# Side-chain requirements of a minibinder against a CBS domain-containing protein

The target was a CBS domain-containing protein from Pseudomonadota, possibly represented here by a single domain. Its site was largely helical and rich in leucine, with adjoining loops and scattered charged residues.

Target sequence: MTASTIMSTDIVTLKPDDTISDALQLMCKHAVHNLPVLDDDGTFLGLFSLRRLSRELLPKAAKLDESSLLMHINFMPDDTDELLQRLSKLGQKPVSDLLEKTSKLRLCKPDTTLPELLQLLFESPISLPVVVLKDNKKKLSGMVSNWDVLTKLTVNLLGDKAVSPCADTKKEAQT

Starting 80-residue minibinder: MTEEEEDKKIARLLAIILIFLMIFQQRSEYESNAADRARRKKEEKEMKAEMRKLLDELAKKSKDPEVQLVIILAKIFLIN

Predicted structure:
Amino acid sequence: MTASTIMSTDIVTLKPDDTISDALQLMCKHAVHNLPVLDDDGTFLGLFSLRRLSRELLPKAAKLDESSLLMHINFMPDDTDELLQRLSKLGQKPVSDLLEKTSKLRLCKPDTTLPELLQLLFESPISLPVVVLKDNKKKLSGMVSNWDVLTKLTVNLLGDKAVSPCADTKKEAQT
Amino acid sequence: MTEEEEDKKIARLLAIILIFLMIFQQRSEYESNAADRARRKKEEKEMKAEMRKLLDELAKKSKDPEVQLVIILAKIFLIN
């Protein structure tokens, strides 16, 4: 089994000129947290993620550490106005201004094996999908989540009794 | 109260909710105990359901585009 046999291929995507406001509406509509950004040729430019957006919006005083389970009262007035101002400004900007850092991306080829894919998925606590790209032109082939792998393994273990998630992935991913 | 003043109060309430959701999501990335994660997932689903109801009610009270954008972002954080 390889990434090409496991990956989701019915992927909602963005153009670099789409606004962040448009991206948020699309994420909400399709119930997704991550949208790949492609140029007109289908070349992968980056990932627009809820993770990156929330880090940009969250005031420094409100960032979580191990000892702060409670919000500080002092951040409420100025921090809320700051968040609203940042969101209003960001919403008008193109998604290309706020792509996930390249160091946080996990990329693989369509022929990447299952053991290699598992290593990519579980080596970090960061909950981002693996992006599957064709090697020579960085064309988007698909994306892989932890649940894509488990779904594919479940189908193979259960045989004919299982509803095939791969046969219905496009339809069920949309509901 | 004027429509503008009501929109401003709604926007600030939504900002507080959004800050809470962002902190809550970030915290869940660092949980290591499986039993604690299962308990927190049940509480999280219940909290998300109540928060959706609140966001739907707030969405009815304002047509302001800034308020609607904050509501959209908050709803994204409530996706399971």

Initially, the binder's first helix laid A15, L18, I19 and M22 against a surface including target L57, L58, T80, L83 and L84. Its third helix covered target L24, C28, L50 and L87. All structures and outcomes described here were predicted computationally, and none was tested by experiment. Each variant was made from, and compared with, the best design so far, termed the incumbent.

## 1. E66L/I76V

E66L/I76V was predicted to make the binder tighter than the starting design. In the third helix, L66 rested against target S88, which glutamate had only grazed. The smaller V76 lost target L24 but kept M27, C28, L50 and a backbone hydrogen bond to H33. Both changes were carried forward, their separate contributions unresolved.

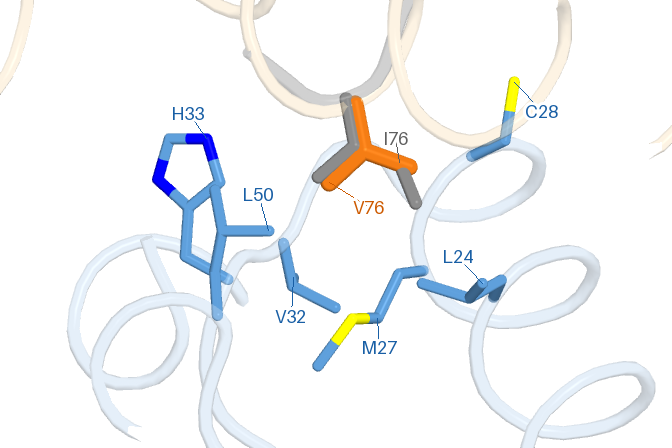
Binder I76V beside target L24, M27, C28 and L50, with the old side chain gray, the new one orange and target residues blue. Dashes in these pictures mark polar contacts in a single prediction; the text goes by what most predictions agree on, which may be fewer bonds.

## 2. I16K/R27K

With I16K/R27K present, the binder's hold was expected to tighten. In the first helix, K16 met target T80 as isoleucine had. Whereas R27 had lacked a steady partner, K27 hydrogen-bonded to the target backbone at E66 and S67 and lay against target E66 and L69, a plausible source of the gain. Both lysines were retained.

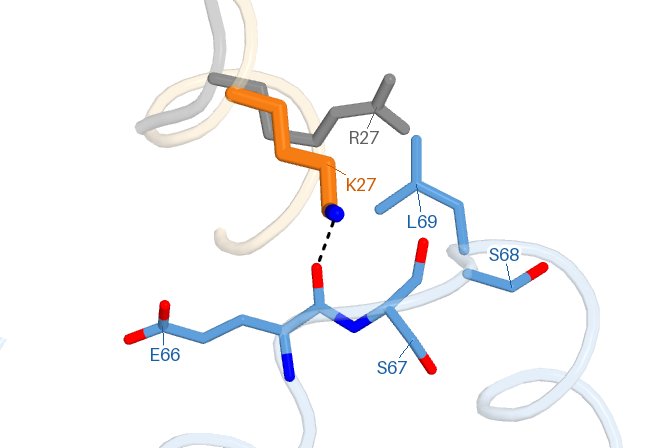
Binder R27K beside target E66, S67 and L69.

## 3. I19F/I79W

The I19F/I79W changes severely compromised predicted affinity. Binder I19 had nestled among target P59, F75, T80 and L83, and I79, in the terminal loop, against target A31 and H33. The variant could not be placed reliably, so crowding by the aromatic rings remained a conjecture.

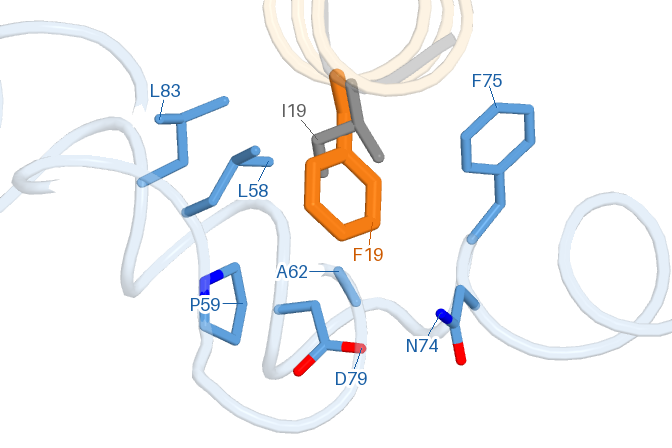
Binder I19F with target P59, F75 and L83.

## 4. I23K/I79N

I23K/I79N gave a binder modelled as looser than the incumbent. Binder K23 exchanged packing against target L69 for a hydrogen bond to the A62 backbone. Binder N79 kept target A31 and bonded to the C28 backbone, but lost H33. The new polar bonds apparently did not repay the lost hydrophobic contact.

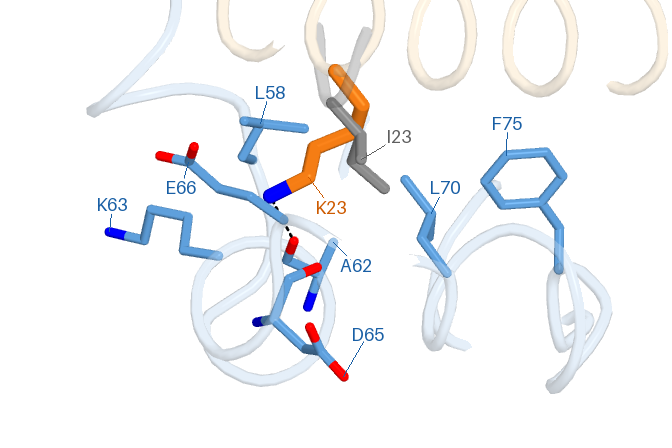
Binder I23K near target L58 and A62.

## 5. I19R/K27I

With I19R/K27I, the hold on the target was predicted to loosen. Binder R19 left isoleucine's largely nonpolar partners for target M76 and a salt bridge with D79, while binder I27 lost lysine's hydrogen bonds to the target backbone. Either loss could have been responsible.

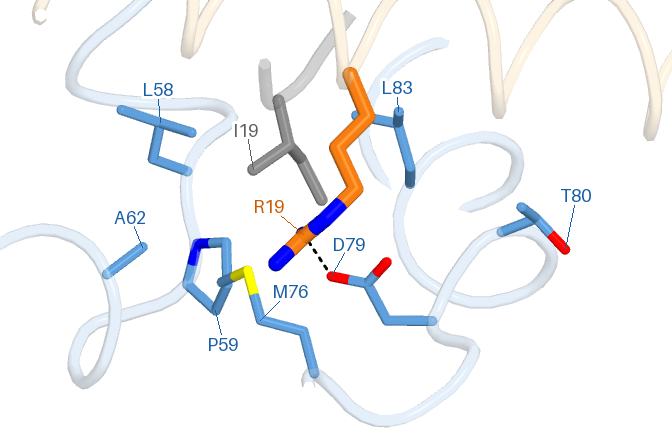
Binder I19R near target M76, D79 and L83.

## 6. M22K/K75Y

The M22K/K75Y changes sharply reduced computed affinity. Binder M22 had lain against target L57, L58 and L83, and binder K75 against target C28. No dependable arrangement emerged for the variant. Burying a charge among leucines is generally costly, although the tyrosine could also have contributed.

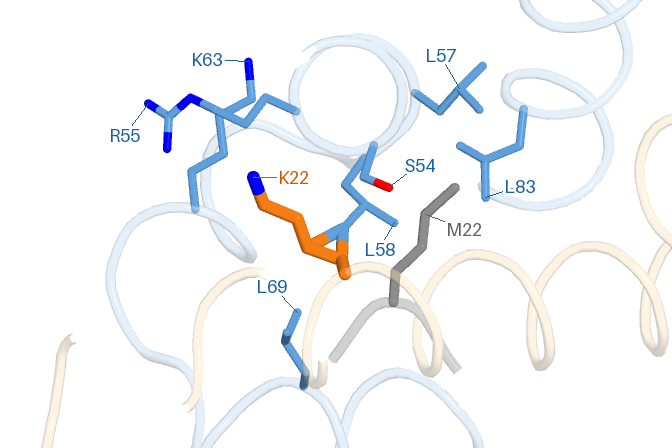
Binder M22K with target L57, L58 and L83.

## 7. K16I/I23F

K16I/I23F was predicted to yield a far looser binder. The incumbent's K16 and I23 had touched target T80 and L69, respectively, but the new complex was too uncertain to interpret. Because the starting design had accommodated I16, the bulky F23 was the likelier cause.

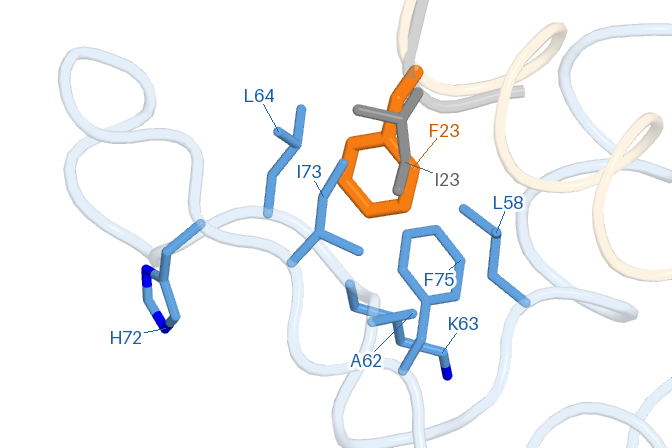
Binder I23F with target L58, A62 and F75.

## 8. I19M/L66Q

Once I19M/L66Q was present, the modelled hold loosened. Binder M19 kept most of isoleucine's partners, exchanging target P59 for D79. Binder Q66 hydrogen-bonded to target S88 and the L84 backbone, where leucine had simply packed. These contacts did not clearly explain the decline.

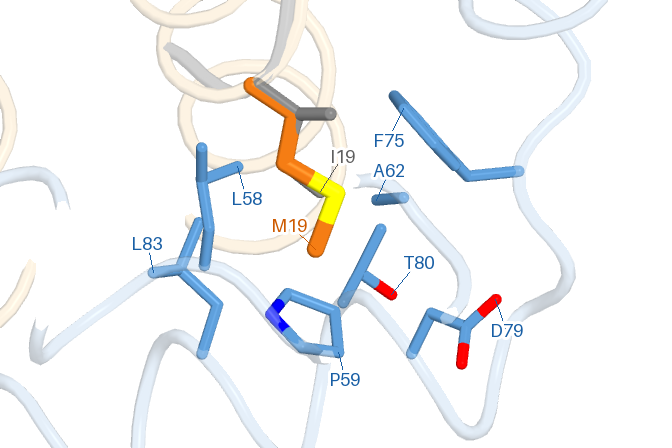
Binder I19M among target F75, D79, T80 and L83.

## 9. Q25Y

The Q25Y change boosted predicted affinity. Glutamine at this first-helix position had made no lasting contact, whereas tyrosine reached target L50; binder I19 also gained target D79. The ring probably extended the hydrophobic interface, and Y25 joined the incumbent.

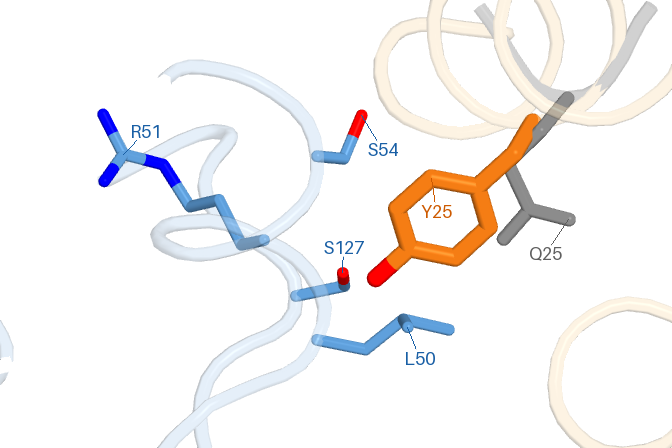
Binder Q25Y beside target L50 and R51.

## 10. E29L/Y30L

E29L/Y30L produced a binder computed to be tighter than the incumbent. Binder L29 lay against target R51 and formed a backbone-to-backbone hydrogen bond with S127, both of which glutamate had merely brushed. Binder L30 lost tyrosine's hydrogen bond to target R55 and found no steady replacement. Nearby, binder Y25 gained target R51, and binder Q26 bonded to target S54 and the R51 backbone, suggesting a better-seated helix. Both leucines were kept.

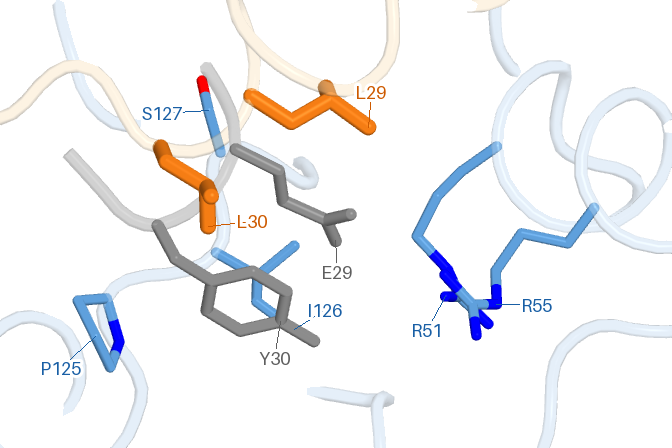
Binder E29L/Y30L near target R51, R55 and S127.

## 11. I79Q

With I79Q, the binder's hold was expected to slacken. Glutamine retained target A31 but lost H33, and binder Q26 and F77 both lost target S54. This single change suggested that the terminal loop was better anchored by a branched, nonpolar side chain.

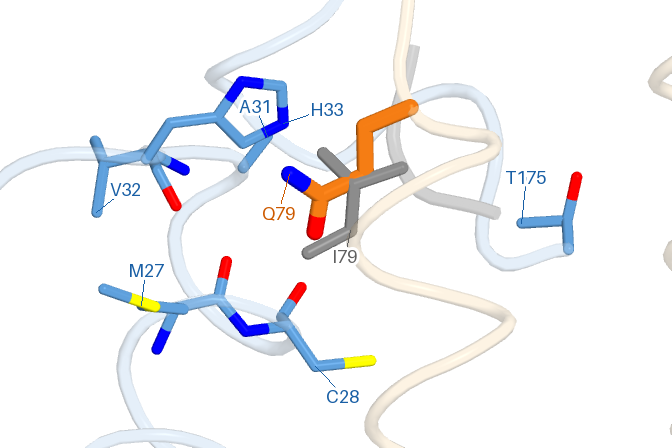
Binder I79Q beside target A31 and H33.

## 12. L29E

The L29E reversion compromised modelled affinity. Packing against target R51 and the backbone bond with S127 disappeared, as did the contacts that binder Y25 and Q26 had gained in variant 10. Since binder L30 remained, this isolated a benefit of L29. Covering the arginine's aliphatic stem apparently mattered more than offering an opposite charge.

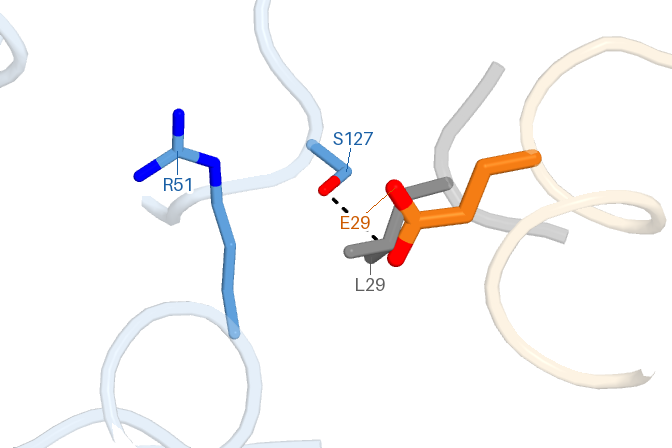
Binder L29E near target R51 and S127.

## 13. A15G

A15G was predicted to leave the binder neither tighter nor looser. Removing the methyl group thinned contact with target T80 and L84, and binder L66 also lost target L84. That packing seemed to contribute little, but without an improvement A15 stayed.

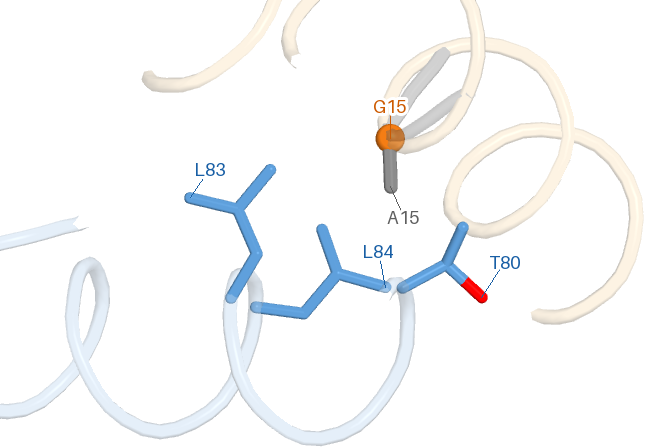
Binder A15G opposite target T80, L83 and L84.

## 14. Q26L

With Q26L in place, the computed hold stayed about the same. Leucine gave up glutamine's hydrogen bonds but lay against target R51, S54 and R55, so nonpolar packing may have compensated. The incumbent kept Q26.

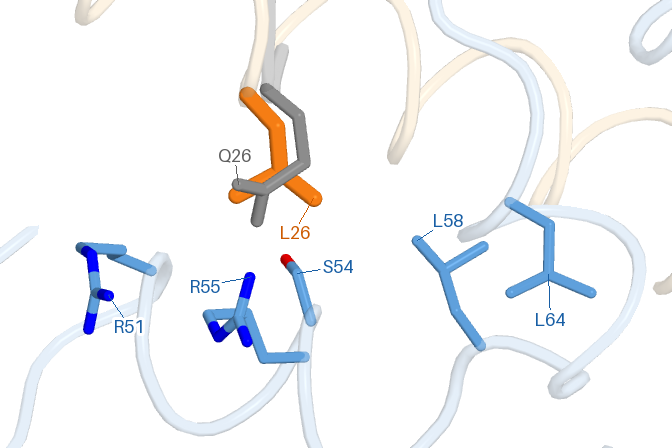
Binder Q26L beside target R51, S54 and R55.

## 15. I19R/I79Q

The I19R/I79Q changes greatly lowered predicted affinity. Binder R19 left target T80 to touch D78 and hydrogen-bond to the M76 backbone. Binder Q79 lost target H33, lay against C28 and A31, and bonded to the M27 backbone. The decline exceeded that of I79Q alone, implying an additional cost from arginine.

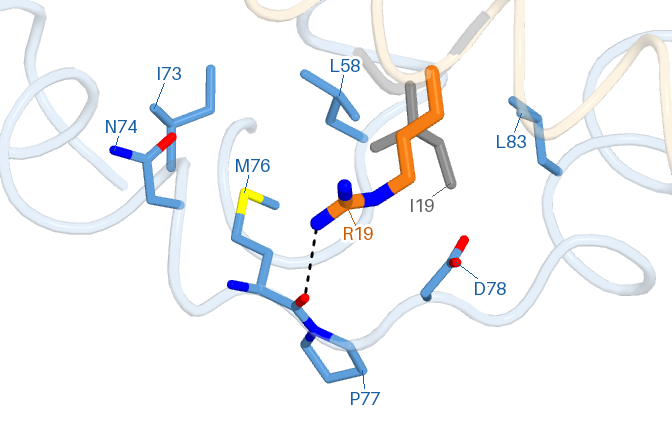
Binder I19R near target M76 and D78.

## 16. M22Y/Y25V

M22Y/Y25V gave a binder modelled as much looser than the incumbent. Binder Y22 kept target S54 and L58 and reached A62, but lost L57 and L83. The short V25 lost tyrosine's contacts with target H33, L50 and R51, and binder Q26 lost its hydrogen bonds. Both changes plausibly eroded the first helix's fit.

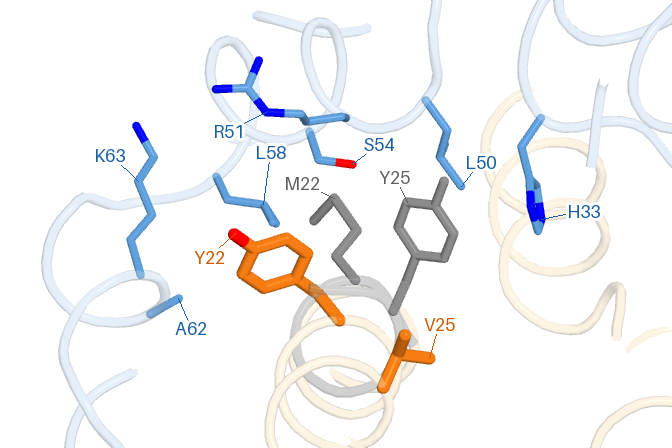
Binder M22Y/Y25V with target H33, L50, R51 and L58.

## 17. Q26Y

With Q26Y present, the hold was predicted to weaken. Tyrosine touched target R55 and L58 but lacked glutamine's bonds to S54 and the R51 backbone, and binder Y25 lost target R51. Because leucine had been tolerated without those bonds, the ring's size or shape was the likelier problem.

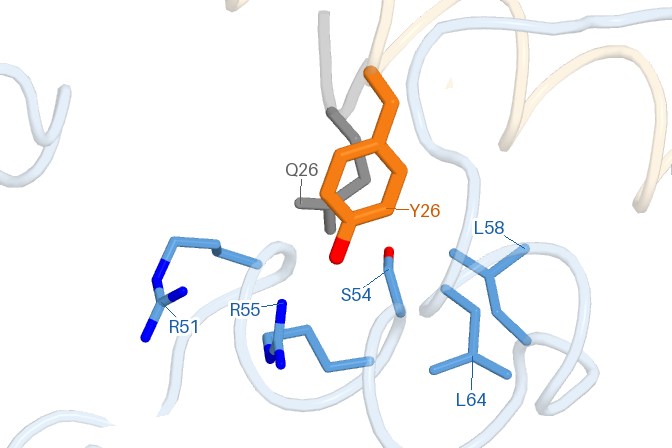
Binder Q26Y beside target R51, R55 and L58.

## 18. R12N/I23L

The R12N/I23L changes reduced expected affinity. The shorter, neutral N12 lost arginine's salt bridge with target D81, while binder L23 engaged target L58, A62 and L69, where isoleucine now made only glancing contacts. The lost charge pair probably outweighed the added packing, although neither change was examined alone.

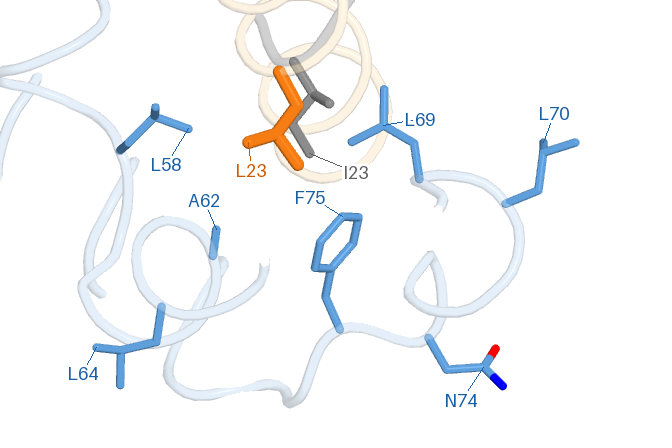
Binder I23L near target L58, A62 and L69.

## The final design and what the target favored

Variant 10 was the best design overall. It carried I16K/Q25Y/R27K/E29L/Y30L/E66L/I76V and was predicted to bind far better than the starting design, with a confidently modelled interface.

Final sequence: MTEEEEDKKIARLLAKILIFLMIFYQKSLLESNAADRARRKKEEKEMKAEMRKLLDELAKKSKDPLVQLVIILAKVFLIN

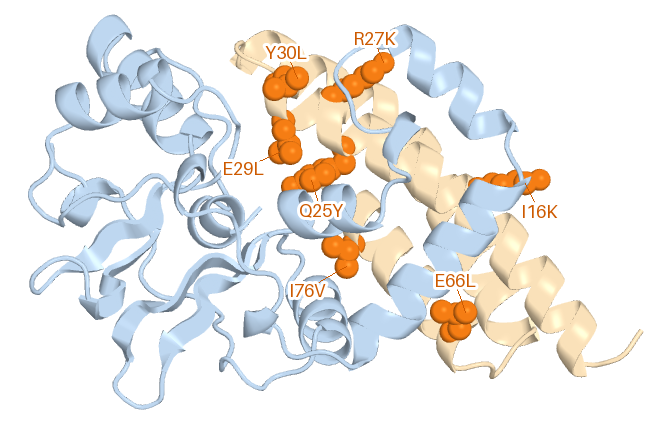
The final complex, with the target pale blue, the binder pale orange and side chains differing from the start as orange spheres.

The predictions favored a mainly hydrophobic face shared between two helices. On the binder's first helix, this meant a branched aliphatic I19 near target T80, a flexible, nonpolar M22 among the target's leucines, an aromatic Y25 over target H33, L50 and R51, and an aliphatic L29 against target R51. Binder position 26 accepted glutamine or leucine, and position 15 alanine or glycine. On the third helix and terminal loop, nonpolar L66, L73, V76, F77 and I79 covered the target from S88 and L87 to A31 and H33. Salt bridges joined binder R12 to target D81, and second-helix R37 and K41 to target E172, although these last two binder residues were never varied.

Judged from single changes, the predictions disfavored glutamate at binder position 29, tyrosine at 26 and glutamine at 79. Paired changes argued more tentatively against charged or aromatic residues at 19, 22 and 23, and against removing R12. New hydrogen bonds generally did not compensate for lost hydrophobic packing.